# Designing a nanobody against a DICT sensory domain protein

The target is a DICT sensory domain-containing protein from Nocardioides, possibly just one domain of it. The site combines helical surface, strands and neighboring loops.

Target sequence: MGAEQRRRHVSPGSVYLAVRRHDPTIPVVRLRKRTLAALSHALEDEIELRCLHPVLFGGFQHEDFLRDPLPRWQELARTARACVVFAATTSHDPTEPVRLVELTGNAPLRQEWAVVADDEAFGVVLSAWEIPGQDDIQDRDRSFELVWSVESGPIRRAARVCAAMALAGGLPDADRLLTTLEETPTAEVGPRAVTEVVARILTYVDAGGRSVI

Starting nanobody (VHH) sequence: QVQLQESGGGLVQAGGSLRLSCAASGNTSSINAMGWYRQAPGKERELVASIFSFGLIDYADSVKGRFTISRDNAKNTVYLQMNSLKPEDTAVYYCAAVVKTLISSDLEVYRLKMYWGQGTQVTVSS

Predicted complex (target, then binder):
């Protein structure tokens, strides 16, 4: 395959697009940033509880947004096959075992809050975008539109997009991520697991609301 | 409850340009995304380009760099500027809209439904 054909097969550079290409009518949710943070944290804890040795990807837009989740992601990385986080700029302390990839150019992932876990036992994908025109709104109250799913189709597609982004961003051994994804069975998440995931989400959202009041 | 009206198709020589328009009417405030799909004879309908309400744009690899999608919110119209056209771009082009269907003053969760235009023929001669 020639260089021009390889460029033609480059992924969309977006977790959100990967999900929406798979299912254009997947339900969407609008949440304030404080609620999105609670959701994201709940999903991270479900990943730790349920995944065996996941391939993990995170996108947090800016390094300031990474500071709070980084210790948690370092913990998740200890049992992961790989843990890669994307940020638009990076000028902070070592992140090992989390692998940090700086996004340059106009890749849409630069603007996404994204969490992707791909594993044979459990998986999840989350991608959120800030609603335009909120410059005069406090950061915690800014609204995001998001999609999330525990379905294997959107998850595997998002993971492949992230692996391709890591490779393009120069991450050593990133081609192994694509091979790992090809070889990993897809998760089948049953109704009981979904119910338990939702219970944690509700608990974290409710606790966050009371904390603010 | 969205209706879509395409226009701008036609016959053009290879290397030429065309601009497609899709005007939306009805419940347009509920549109989450609009875009273009195309279907050539004997092939499956495929995504060409889409634009989401929050500004994200998606392009098929085969058209990236040659086609540009844009939106005029005042007219509820989406445009597809097609440059450097090739014979393989020959297809019926369909406008599509993804519309929120479960909206209330108390809910921030949306179910989505997809609506289609009737299509416009684009033919690129060699």

Every structure and effect on binding here is a computed estimate, presumably reasonable but never measured. Residues are numbered sequentially along each chain, without an antibody numbering scheme.

At the start, the binder's CDR2 loop rests against target Y16, L17 and W129, while CDR3 pairs with the target strand from V28 to R30. Each mutant is made from and compared with the baseline, the best design so far.

## T28I+N32I

What happens when two polar CDR1 residues become isoleucine? The predicted effect of T28I+N32I is strongly negative. Binder T28 has no stable contact, but N32 hydrogen-bonds to target R20 and E145, which an isoleucine side chain cannot do. That loss is a plausible cause, though the mutant cannot be placed reliably and neither swap is tested alone.

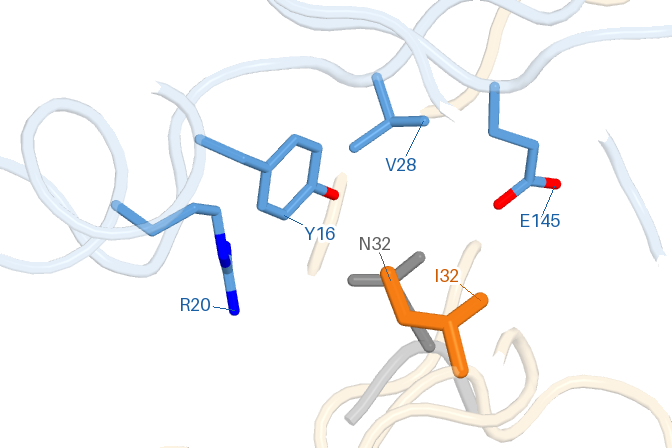
N32I is shown with the old side chain gray, the new one orange, and target Y16, R20, V28 and E145 blue. These views use one predicted model apiece and draw its polar contacts as dashes; the discussion ignores those that don't recur across predictions.

## F54P

How does proline fare in place of a CDR2 phenylalanine? F54P has a negative predicted effect. Binder F54 lies against target Y16, W129, P132 and E145, whereas proline keeps only W129. The smaller ring probably covers too little of this patch.

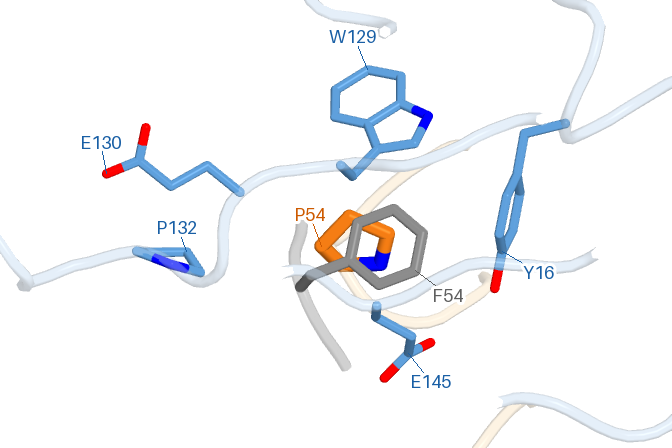
F54P is shown near target Y16, W129, P132 and E145.

## A33E+S53R

What comes of adding an acid to CDR1 and a base to CDR2? For A33E+S53R, the prediction is strongly negative. Binder A33 only grazes target R20, and E33 forms a salt bridge with it. Binder S53 grazes target E145, while R53 finds no lasting partner.

Nearby, binder K100 gains a salt bridge to target E145, but binder N32 loses its hydrogen bonds and Y110 stops packing against target V28. The new charge pairs seem to displace more useful contacts.

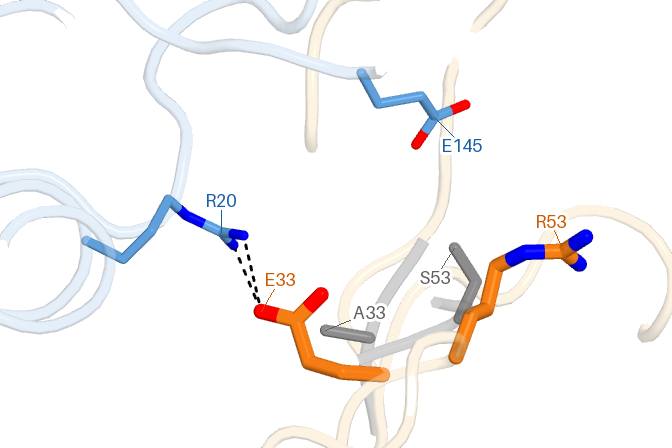
A33E and S53R appear with target R20 and E145.

## S53R+F54N

What if that arginine comes with an asparagine next door? The predicted effect of S53R+F54N is roughly neutral, and the baseline stays. Binder R53 again has no steady partner, and N54 retains only target Y16 from the phenylalanine's patch. Either that packing matters little here, or the swaps offset each other.

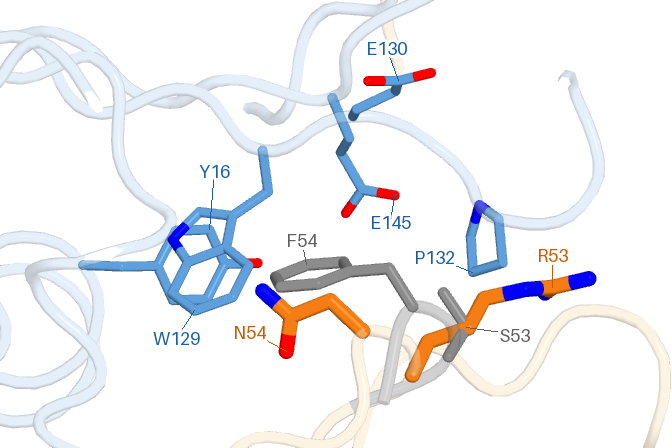
S53R and F54N appear with target Y16, W129, P132 and E145.

## K100L

What does replacing a CDR3 lysine with leucine do? K100L is strongly negative in the prediction. Binder K100 sits near target R30, so removing its charge might be expected to relieve repulsion, yet no dependable bound arrangement emerges. The contacts do not explain this.

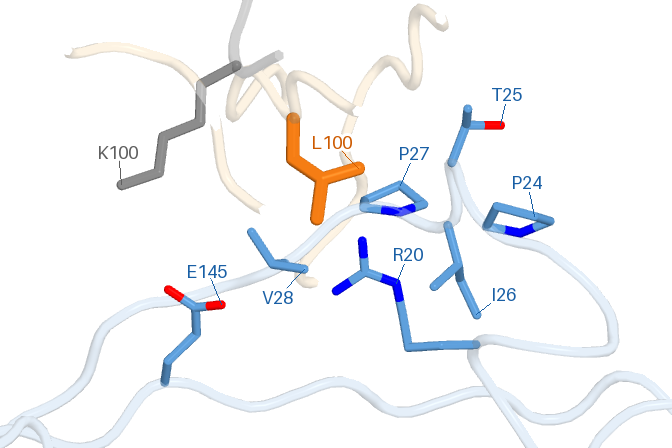
K100L, laid onto the earlier design's pose, is shown near target R20, P24, V28 and E145.

## L56R+I57F

How does CDR2 respond to arginine and phenylalanine at adjacent aliphatic positions? L56R+I57F has a negative predicted effect. Binder L56 nestles among target Y16, L17, P108 and W129. Arginine keeps only W129 and adds a salt bridge to target E112, while binder position 57 skims target L17 either way.

Binder N32, F52 and L112 also lose contacts with target E145, Y16 and V28, respectively. The salt bridge may not repay the lost packing, though the swaps are not separated.

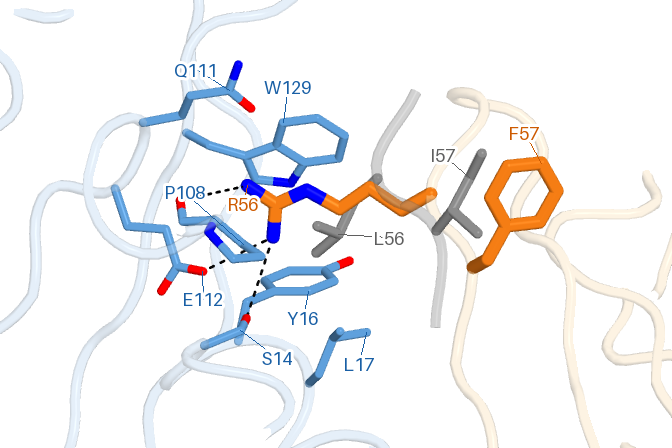
L56R and I57F are shown with target Y16, L17, P108, E112 and W129.

## E108D

Does shortening a CDR3 acid matter? E108D is about neutral in the prediction and is not kept. The backbone hydrogen bond to target R30 survives, the salt bridge gives way to packing, and binder V109 loses contact with target V29. The backbone pairing may matter more than the acid's reach.

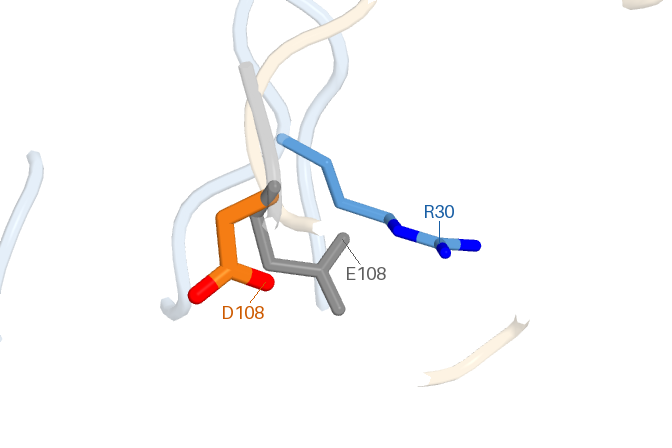
E108D is shown beside target R30.

## F54Y

What does a hydroxyl on this CDR2 ring change? The predicted effect of F54Y is negative. Tyrosine hydrogen-bonds to target R30 and E145 and adds packing against I131, but leaves Y16. The new bonds may not make up for that loss and for stripping water from the hydroxyl.

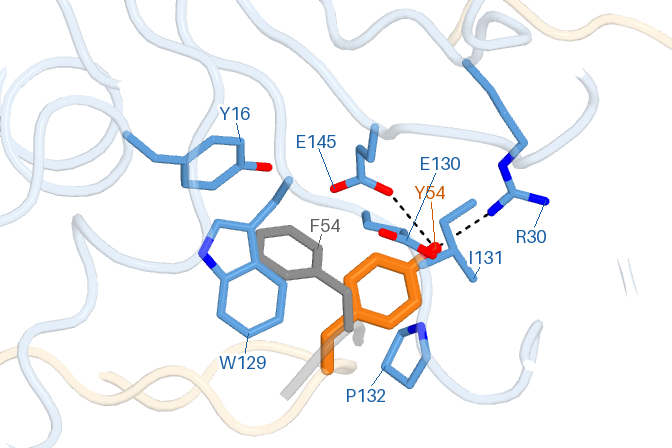
F54Y appears among target Y16, R30, W129, I131 and E145.

## N32L+F52L

What if leucine goes into both CDR1 and CDR2? N32L+F52L gives a strongly negative predicted effect. Binder L32 merely brushes target R20, V28 and E145, without asparagine's hydrogen bonds. Binder L52 keeps target Y16 but loses L17 and R20.

In CDR3, E108 loses its backbone bond to target R30, and binder V109 its packing against target V29. Either swap could drive this wider disturbance.

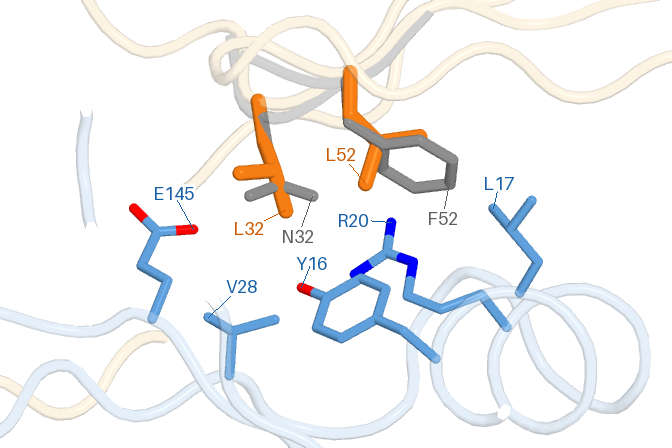
N32L and F52L are shown with target Y16, L17, R20, V28 and E145.

## S53R

What does this CDR2 arginine do alone? The predicted effect of S53R is positive, and the mutant becomes the baseline. Serine's faint contact with target E145 is replaced by nothing steady, so the contacts offer no explanation. The result does imply that A33E and F54N each carry a cost when paired with S53R.

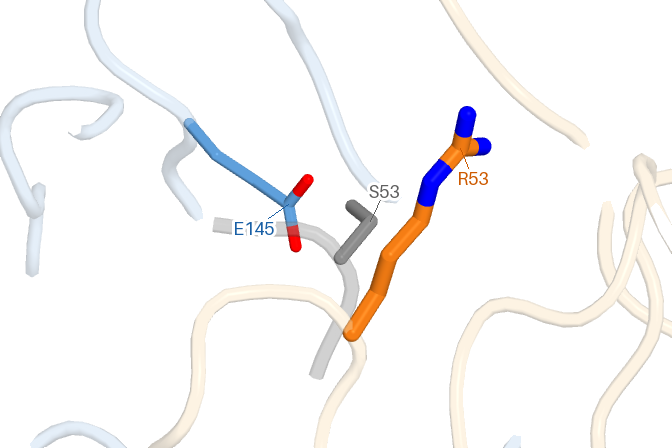
S53R is shown near target E145.

## R111S

With S53R in place, what follows from trimming a CDR3 arginine to serine? R111S comes out negative in the prediction. Neither side chain holds a contact with the target, leaving the cause unclear. Arginine might help shape the loop.

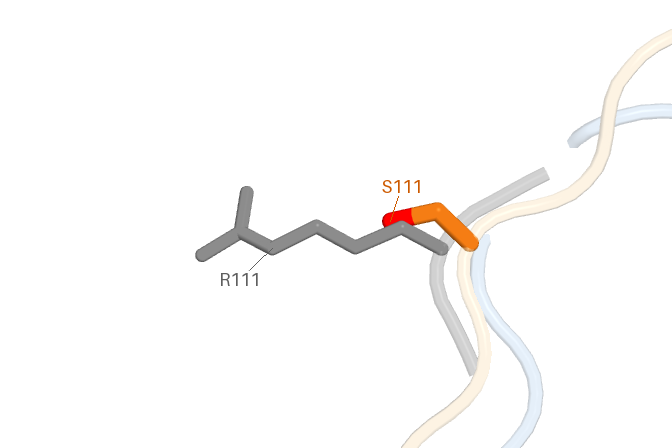
R111S is shown with no target residue close enough to draw.

## L112P

How does proline suit this CDR3 position? L112P has a negative predicted effect. Like leucine, proline touches target T25 and V28. However, target E145 now hydrogen-bonds to binder Y110 instead of N32, and binder L56 loses target Y16. Proline's constrained backbone may shift how the loops sit.

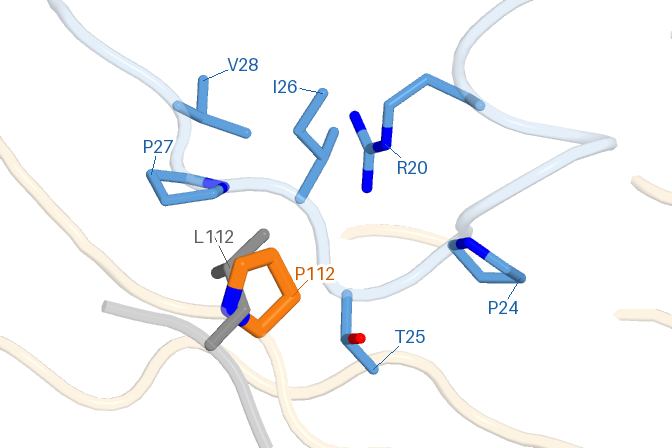
L112P appears with target P24, T25, P27 and V28.

## L56D+M114I

What about aspartate in CDR2 together with isoleucine in CDR3? The prediction for L56D+M114I is strongly negative. In the baseline, binder L56 fills the hydrophobic patch around target L17 and W129, and binder M114 meets target P24. The mutant has no trustworthy placement. Charge at position 56 is a reasonable suspect, as with L56R, but both mutants carry a second swap.

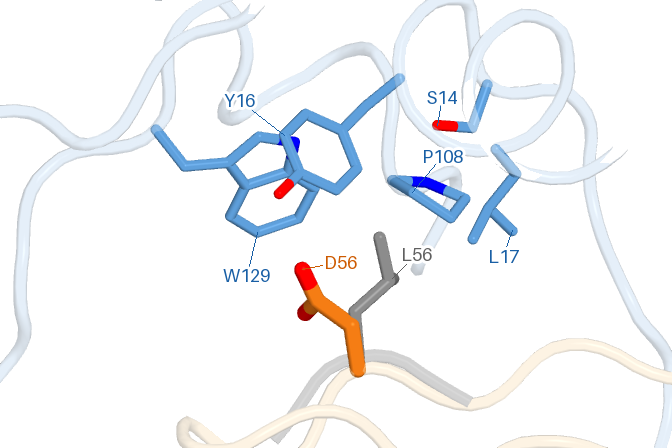
L56D, laid onto the earlier design's pose, is shown near target Y16, L17, P108 and W129.

## S29F+L107V

What happens when a CDR1 side chain grows and a CDR3 side chain shrinks? S29F+L107V has a positive predicted effect, and both swaps join the baseline. Neither position steadily touches the target before or after, but binder framework residue D61 gains a hydrogen bond to target S11. The benefit is probably indirect and cannot be assigned to either swap.

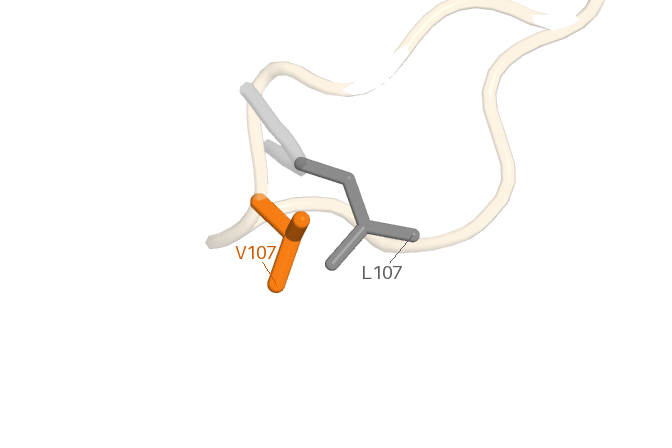
L107V is shown with no target residue within drawing range.

## F54N

How does this CDR2 asparagine fare as a single swap? The predicted effect of F54N is strongly negative. Phenylalanine lies against target Y16, W129 and E145, whereas asparagine hardly reaches Y16 and W129. Binder L112 also loses target V28. Lost aromatic packing is the likely cause, and in the neutral S53R+F54N mutant the arginine's benefit probably masks that cost.

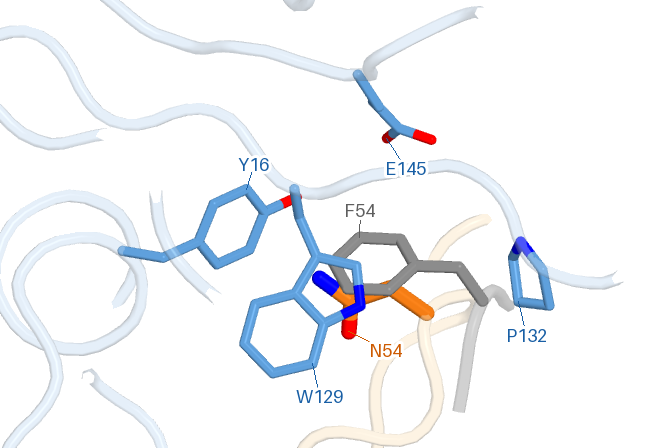
F54N is shown with target Y16, W129, P132 and E145.

## The resulting design

The best design overall is S29F+S53R+L107V, which improves on the start in the prediction and has a confidently modelled interface.

Its sequence: QVQLQESGGGLVQAGGSLRLSCAASGNTFSINAMGWYRQAPGKERELVASIFRFGLIDYADSVKGRFTISRDNAKNTVYLQMNSLKPEDTAVYYCAAVVKTLISSDVEVYRLKMYWGQGTQVTVSS

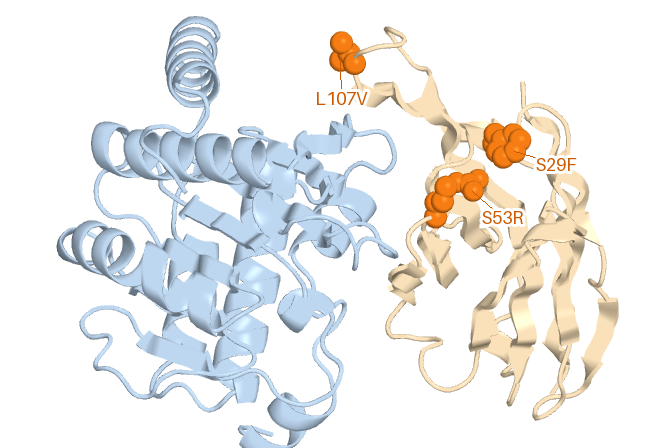
The whole complex shows the target in pale blue and the binder in pale orange, with side chains changed from the start as orange spheres.

## What this target wants

The predictions favor a hydrophobic CDR2 face, with binder F52, F54 and L56 covering the patch around target Y16, L17 and W129. The evidence is clearest at position 54, where phenylalanine outperforms proline, asparagine and tyrosine. Around this face, the favored designs keep binder N32 hydrogen-bonded to target R20 and E145, and the binder's acidic D58 paired with target R21.

In CDR3, they retain backbone pairing from binder positions 108 and 110 to target R30 and V28, with either acid tolerated at 108. The binder's nonpolar V109, L112 and M114 lie along the target strand and adjoining loop.

The predictions disfavor proline at binder 54 or 112, leucine at 100, serine at 111 and, on evidence from paired swaps, charge at 56 or loss of the N32 bonds. An added salt bridge or hydrogen bond seems a poor trade when it disturbs existing contacts. The favored swaps all fall at positions without steady target contact and leave the central interface in place.